# Substitutions in a nanobody against a Chitinophagaceae sorting domain protein

The target is the secretion system C-terminal sorting domain-containing protein from Chitinophagaceae.

Target sequence: MRQKLNRILQIDQTGSGGNDGTPKVPNPEIMIPKVVVRPNPFFTSITLDVTCAQGKHVIVRMFDEDDKIVKMFSWFLVKGINITNISEVEFLPSGVYSLDIVDLEGDVLYSTHISKG

Starting nanobody, numbered sequentially rather than by an antibody scheme: QVQLQESGGGLVQPGSSLRLSCAASGFDFSKSLMAWVRQAPGKGPEWVSSISGSGSNRWYATSVKGRFSISRDNPSKTLYLQMNSLRPEDSAVYYCARLPPSSGGPIRTYRGQGTQVTVSS

Predicted complex (target, then binder):
Amino acid sequence: MRQKLNRILQIDQTGSGGNDGTPKVPNPEIMIPKVVVRPNPFFTSITLDVTCAQGKHVIVRMFDEDDKIVKMFSWFLVKGINITNISEVEFLPSGVYSLDIVDLEGDVLYSTHISKG
Amino acid sequence: QVQLQESGGGLVQPGSSLRLSCAASGFDFSKSLMAWVRQAPGKGPEWVSSISGSGSNRWYATSVKGRFSISRDNPSKTLYLQMNSLRPEDSAVYYCARLPPSSGGPIRTYRGQGTQVTVSS
Repeated sequence: MRQKLNRILQIDQTGSGGNDGTPKVPNPEIMIPKVVVRPNPFFTSITLDVTCAQGKHVIVRMFDEDDKIVKMFSWFLVKGINITNISEVEFLPSGVYSLDIVDLEGDVLYSTHISKG
Repeated sequence: QVQLQESGGGLVQPGSSLRLSCAASGFDFSKSLMAWVRQAPGKGPEWVSSISGSGSNRWYATSVKGRFSISRDNPSKTLYLQMNSLRPEDSAVYYCARLPPSSGGPIRTYRGQGTQVTVSS
């Protein structure tokens, strides 16, 4: 079951009078992951705490204020709780960074801003 | 219309090299973060490598670092993956992909139809 399952209820195509809004119901276990990114502000490491409904490979990316990637790595998420640390960040300049998690099949699953103290 | 077409796969012995190519069209290639993703039978897709739009920054999965080299030629809108010292665990369909930009725009990851690489002893 693909996530991003759209509620494609559009639309009126024909004169048959049916809105067949056959909804593509999302699988309850295939959902946008719950993500906690801590601490904010960060200093020496960042913890990613991700709850995922099923296993998938993702890419974690961090961008500086000029949209340059400063961290990029893959992560295999398993069903349930996944925790990892992003290390070697202590020498990043202070400022605001973007952090996202993207899947390999089409979506940005999570995006946030986090500050280096 | 975004189009990505991979080529260069084949059946090779362990220790061999292959060079994959990906022809891109339908988007601003020189400003796009590009990647190679592979998928072995019965497994989910696995990120292999990425390269910045200018080509000045490159990233590799730990499993391929030191053996694979990503590159691009922006005038010809072509992405490459040089694969050296191939191992049986590198066997997969390899896909060229455009990764979304930062800032959460609506751009999705797009990939082509893939090219098969088989490394067998």

The structures, and every verdict on whether a change helps, hurts or preserves binding, are computed rather than measured.

## P100I and P106N

Taken together, P100I and P106N in CDR3 are predicted to strongly disfavor binding. In the starting nanobody, P100 packs against target V102 and V108 and makes a backbone hydrogen bond to target R61, while P106 has no steady contact. The variant cannot be placed reliably, so its contacts are unknown. Removing two prolines may leave the loop too flexible. The starting sequence remains the working design.

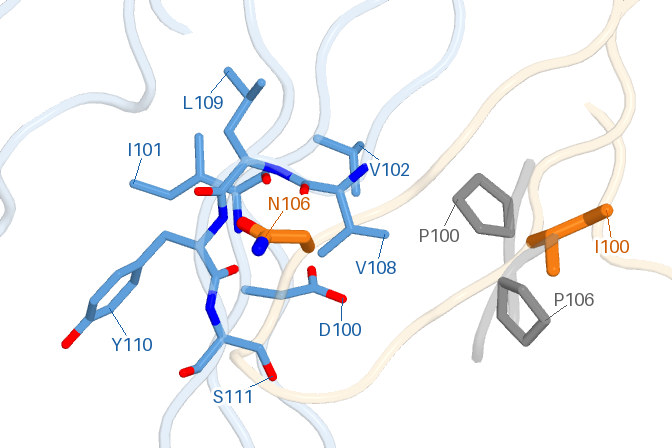
P100I and P106N on the earlier pose near target V102 and V108, with old side chains gray, new ones orange and target residues blue. These views use one predicted model apiece and draw its polar contacts as dashes; some don't hold up in repeat predictions, and the text doesn't count them.

## P101T and S102R

Under P101T and S102R, predicted affinity for the target goes up, and both CDR3 substitutions enter the working design. Binder S102 lies against target F63 and hydrogen-bonds to D67. Arginine keeps the F63 contact, forms a salt bridge with D67 and reaches target S98 with a hydrogen bond. Its long stem and charged tip seem well suited to an aromatic ring beside an acid.

As the pose shifts, T101 only grazes target R61, where P101 had a backbone hydrogen bond, and binder R108 loses its salt bridge to target D107. The arginine's contacts plausibly outweigh these losses, though neither substitution is tested alone.

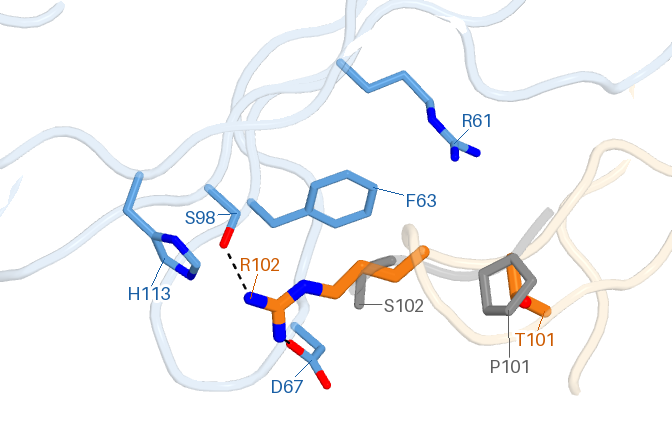
S102R and P101T with target R61, F63, D67 and S98.

## S50Y and R102K

Against the target, S50Y with R102K makes for a far worse predicted binder. S50 in CDR2 sits against target M72, where a tyrosine may not fit. Lysine at binder position 102 keeps the charge but lacks the flat, branched group with which arginine engages both target D67 and S98. Without a dependable pose, either substitution could be responsible.

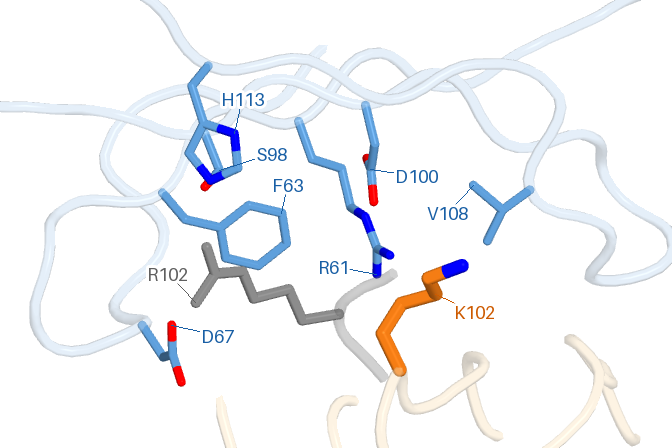
R102K on the earlier pose, beside target F63, D67 and S98.

## R102Y and S103G

Owing to R102Y and S103G, the modelled complex weakens sharply, and no trustworthy pose emerges. Tyrosine could in principle lie against target F63, but it cannot replace the salt bridge to D67. Binder S103 only brushes target D100, V108 and S111, so any cost of glycine there may come from loosening CDR3.

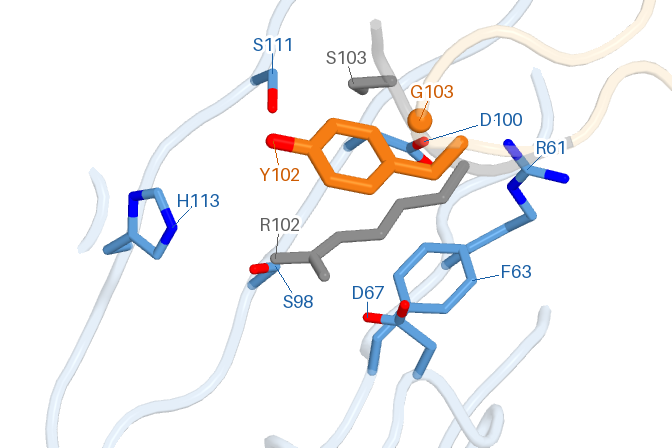
R102Y and S103G on the earlier pose, near target F63, D67, D100 and S111.

## S56D and I107H

As a pair, S56D and I107H appear to favor binding in the prediction, and both are carried forward. Position 56 in CDR2 has no steady contact as either serine or aspartate. In CDR3, H107 lightly touches target G106, whereas I107 has no stable partner.

The more substantial change is nearby. The pose shifts, and binder T109 now packs against target E105 and shares a backbone-to-backbone hydrogen bond with it. The benefit may therefore be indirect, through better seating of CDR3 along this target loop, and it cannot be assigned to one substitution.

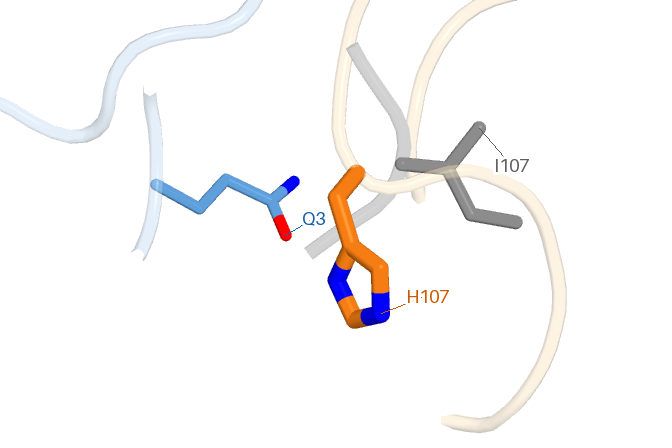
I107H with target Q3.

## N57I and R102L

With N57I and R102L, computed affinity drops steeply. Position 57 in CDR2 grazes target I69 both before and after, which points toward the change at 102. In the working design, R102 packs against target F63 and S98, pairs with D67 and hydrogen-bonds to S98 and S111. Leucine retains only the F63 contact. Although the shifted pose brings binder W47 against target L104, hydrophobic packing seems a poor replacement for that polar network.

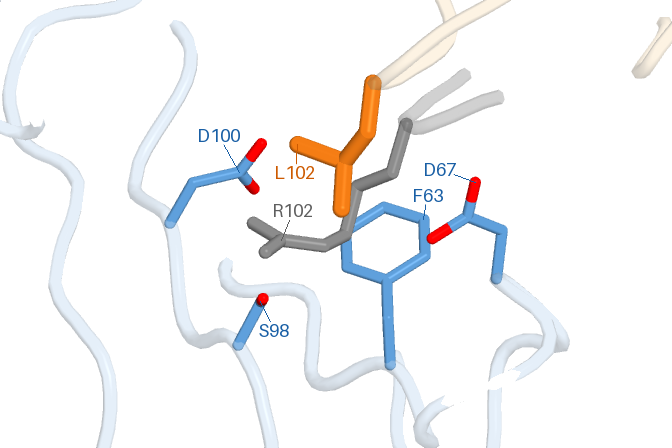
R102L near target F63, D67 and S98, with the old binder laid onto the new pose.

## R102W and H107N

R102W with H107N is expected to make a much poorer binder. Tryptophan offers a broad ring but no positive charge for target D67, and it may be too bulky here. H107N puts only a faint contact with target G106 at risk. Losing the arginine is the likelier cause, though the variant's placement is too uncertain to confirm it.

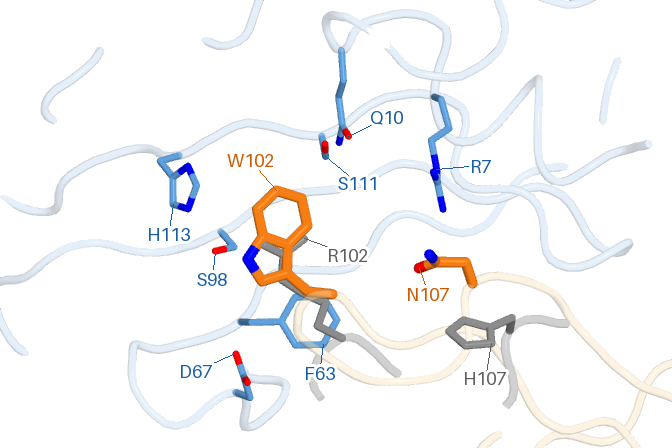
R102W and H107N with target R7, Q10, F63, D67 and S98.

## S50Y and W59Y

With S50Y and W59Y in CDR2, the predicted complex becomes far weaker and has no well-defined pose. Binder S50 and W59 both rest on target M72, and W59 also covers I69. Enlarging the serine could crowd this hydrophobic patch, while shrinking the tryptophan could leave it less well covered. Both variants containing S50Y fare badly, but each carries another plausible culprit.

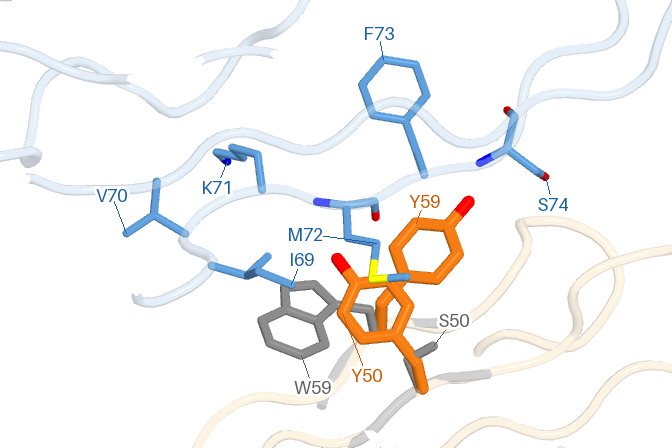
W59Y and S50Y on the earlier pose, along target I69 through S74.

## P100W and T109R

In combination, P100W and T109R are computed to disfavor binding heavily. Binder P100 now lies against target G106 while keeping its backbone bond to R61. Binder T109 hydrogen-bonds to the backbone of target L104 and G106, in addition to its contacts with E105. Such a close approach to the target's main chain probably leaves little room for two large side chains, although there is no reliable pose to inspect.

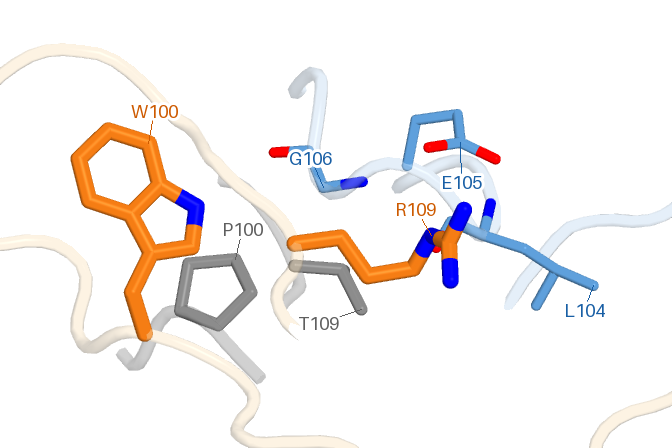
T109R and P100W on the earlier pose, beside target L104, E105 and G106.

## S103K and G105H

Under S103K and G105H, predicted affinity rises, and both CDR3 substitutions join the working design. Binder S103 hydrogen-bonds to target D67, and lysine turns this into a salt bridge, giving that acid a second positive partner beside binder R102. Binder position 105 has no steady contact before or after. It is tempting to credit the lysine, but replacing a glycine can also restrain a loop, and this pair does not separate the two effects.

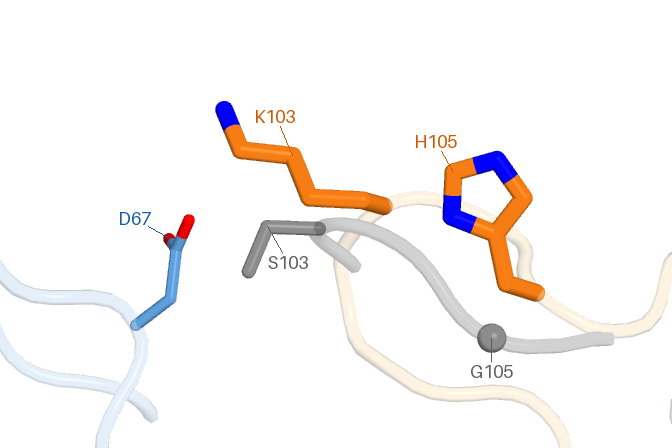
S103K and G105H with target D67.

## P106N and H107Q

P106N with H107Q makes for a worse binder in the prediction. Binder position 106 has no stable partner as either residue. Q107 keeps the light touch on target G106 and adds another on G17 as the pose shifts. These contacts do not explain the decline, so the proline may matter for the shape of CDR3.

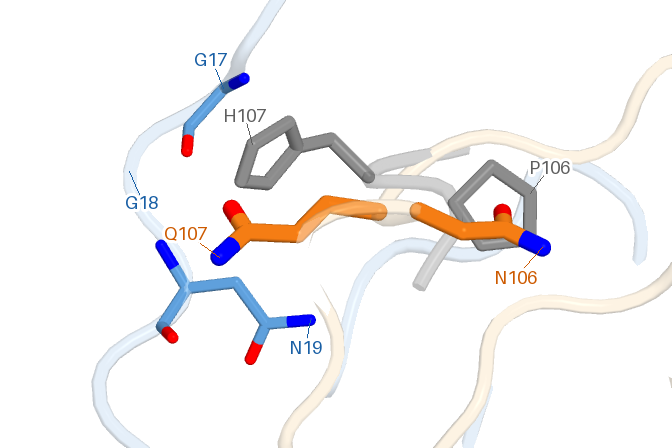
H107Q and P106N near target G17, G18 and N19, with the old binder laid onto the new pose.

## D28T and P106N

Owing to D28T and P106N, the modelled complex weakens. Neither position 28 in CDR1 nor 106 in CDR3 holds a steady contact before or after, so the interface offers no direct explanation. Every variant containing P106N loses ground, which suggests a structural role for the proline without isolating it.

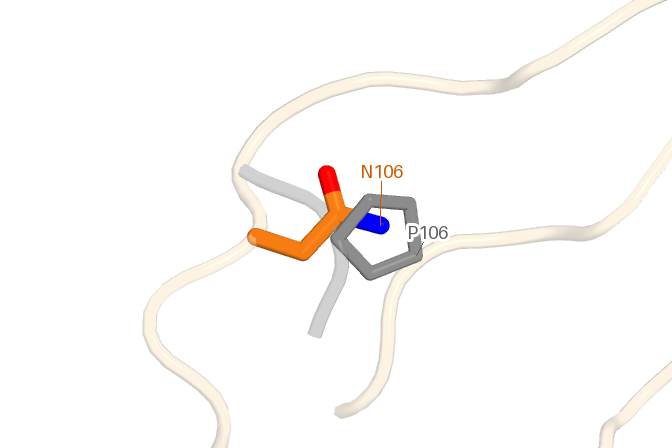
P106N, with no target residue close enough to draw.

## L99M and P100I

Together, L99M and P100I are predicted to disfavor binding. Binder L99 skims target I59 and M72, and methionine adds only a glancing contact with R61. I100 preserves the proline's backbone bond to target R61 and its packing against G106. However, the pose moves, and binder T109 loses its hydrogen bond to the backbone of target L104. Substitutions can thus keep their own contacts and still disturb one farther along the loop.

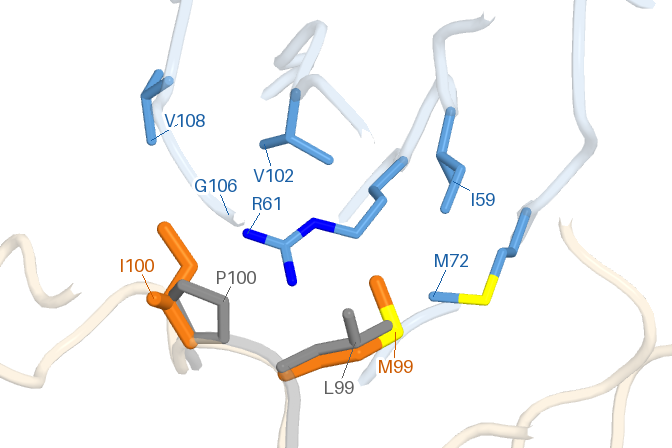
P100I and L99M near target I59, R61, M72 and G106, with the old binder laid onto the new pose.

## R108K and T109E

Under R108K and T109E, computed affinity goes down. K108 loses the arginine's slight contact with target E105, and E109 gives up all of the threonine's bonds to target L104, E105 and G106. Glutamate lacks the hydroxyl donor and may be repelled by target E105. In the shifted pose, binder P100 gains packing against target V108, but binder P45 loses its backbone bond to target H57, and binder K103 its salt bridge to target D67.

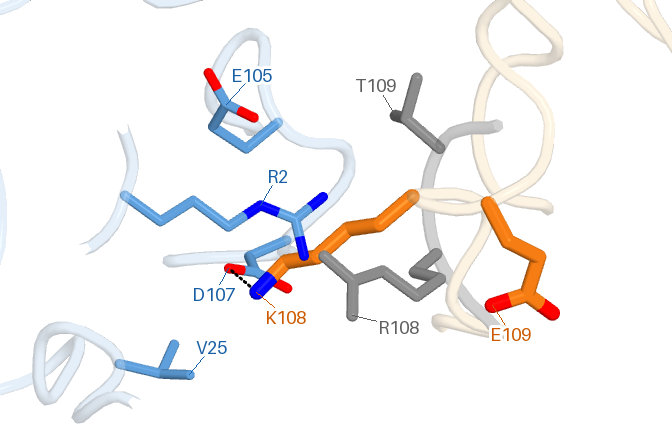
T109E and R108K near target E105 and D107, with the old binder laid onto the new pose.

## R102G and K103M

R102G with K103M yields a far worse predicted binder. Both salt bridges to target D67 disappear. Binder G102 merely grazes target R61 and F63, and M103 does the same with target L9 and S111. The pose shifts, and binder T109 loses its bond to target L104. Removing both charges along with the arginine's packing probably costs CDR3 its main anchor.

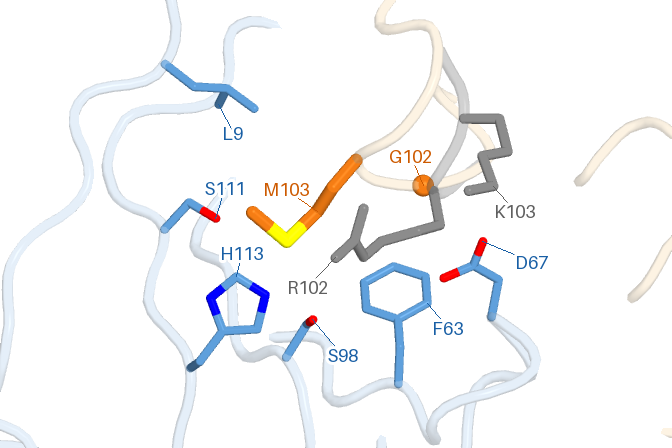
R102G and K103M with target L9, F63, D67 and S111.

## R58S and K103S

With R58S and K103S, the modelled complex stays about as strong as before, and the working design keeps R58 and K103. Position 58 in CDR2 has no steady contact either way, while S103 gives up the salt bridge to target D67. That second bridge therefore seems dispensable while binder R102 is present, unless R58S offsets its loss. This is also a reason not to credit the earlier gain to lysine alone.

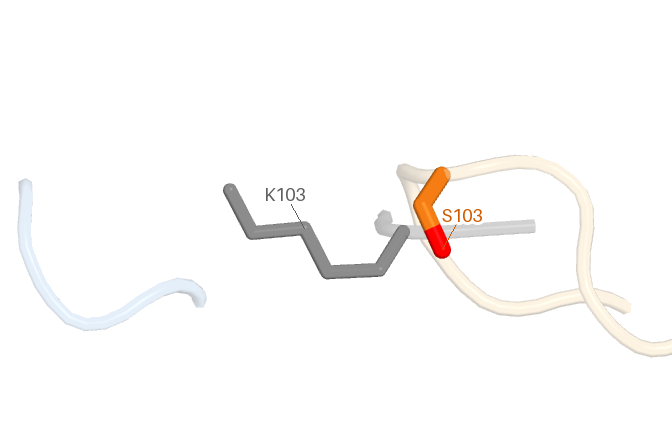
K103S, with the old binder laid onto the new pose and no target residue near enough to draw.

## R102P and K103E

Jointly, R102P and K103E are predicted to disfavor binding severely. Binder P102 still packs against target F63 and D67 in a shifted pose, but makes neither the salt bridge nor the hydrogen bond to target S98. E103 places a negative charge near target D67, probably turning attraction into repulsion.

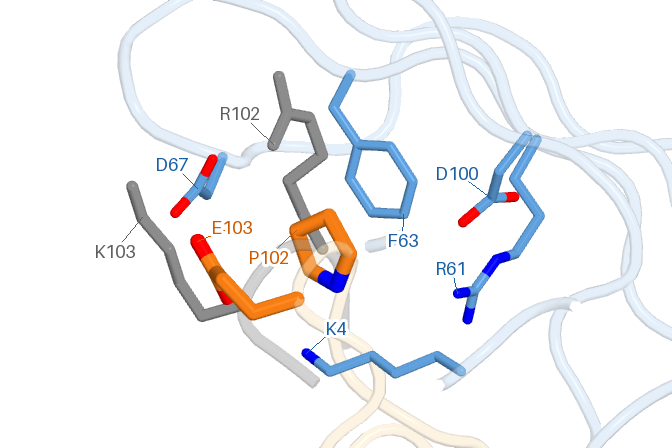
R102P and K103E near target R61, F63 and D67, with the old binder laid onto the new pose.

## The resulting design and what the target wants

The best design carries S56D, P101T, S102R, S103K, G105H and I107H. It is predicted to bind far better than the starting nanobody, and its interface is modelled with confidence.

Final sequence: QVQLQESGGGLVQPGSSLRLSCAASGFDFSKSLMAWVRQAPGKGPEWVSSISGSGDNRWYATSVKGRFSISRDNPSKTLYLQMNSLRPEDSAVYYCARLPTRKGHPHRTYRGQGTQVTVSS

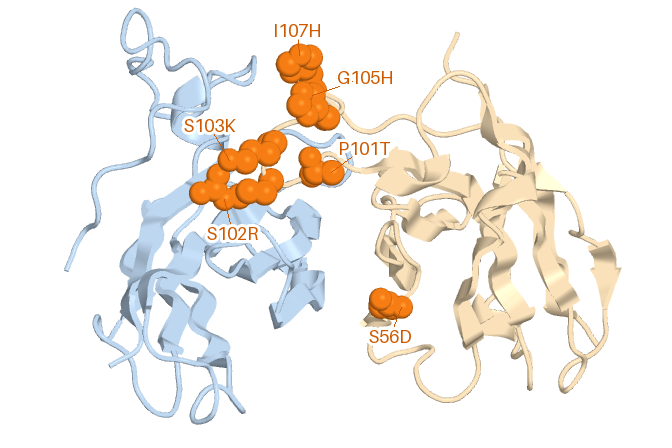
The whole final complex, with the target pale blue, the binder pale orange and side chains that differ from the start as orange spheres.

Above all, the predictions favor arginine at binder position 102, where it engages target F63, D67 and S98 at once. Every variant that replaces it fares far worse, even with lysine, though each also has a second substitution. At binder position 103, lysine or serine appears acceptable. Compact residues are favored along target L104 to G106: T109 for its hydrogen bonds to the backbone, and P100, which also bonds to target R61. Binder P106 seems worth keeping despite having no steady contact.

The rest of the interface is largely hydrophobic. Binder L33, S50 and W59 cover target I69 and M72, with a small residue at 50 and a large aromatic at 59 apparently preferred. In the framework, W47 lies on target I59, M72, F73 and S74, P45 meets target H57 and L104, and E46 packs against target F76, though no variant tests these three positions.

The predictions argue against acidic side chains beside target D67 or E105, added bulk at binder positions 50, 100 and 109, and changes that pull T109 away from the target's backbone.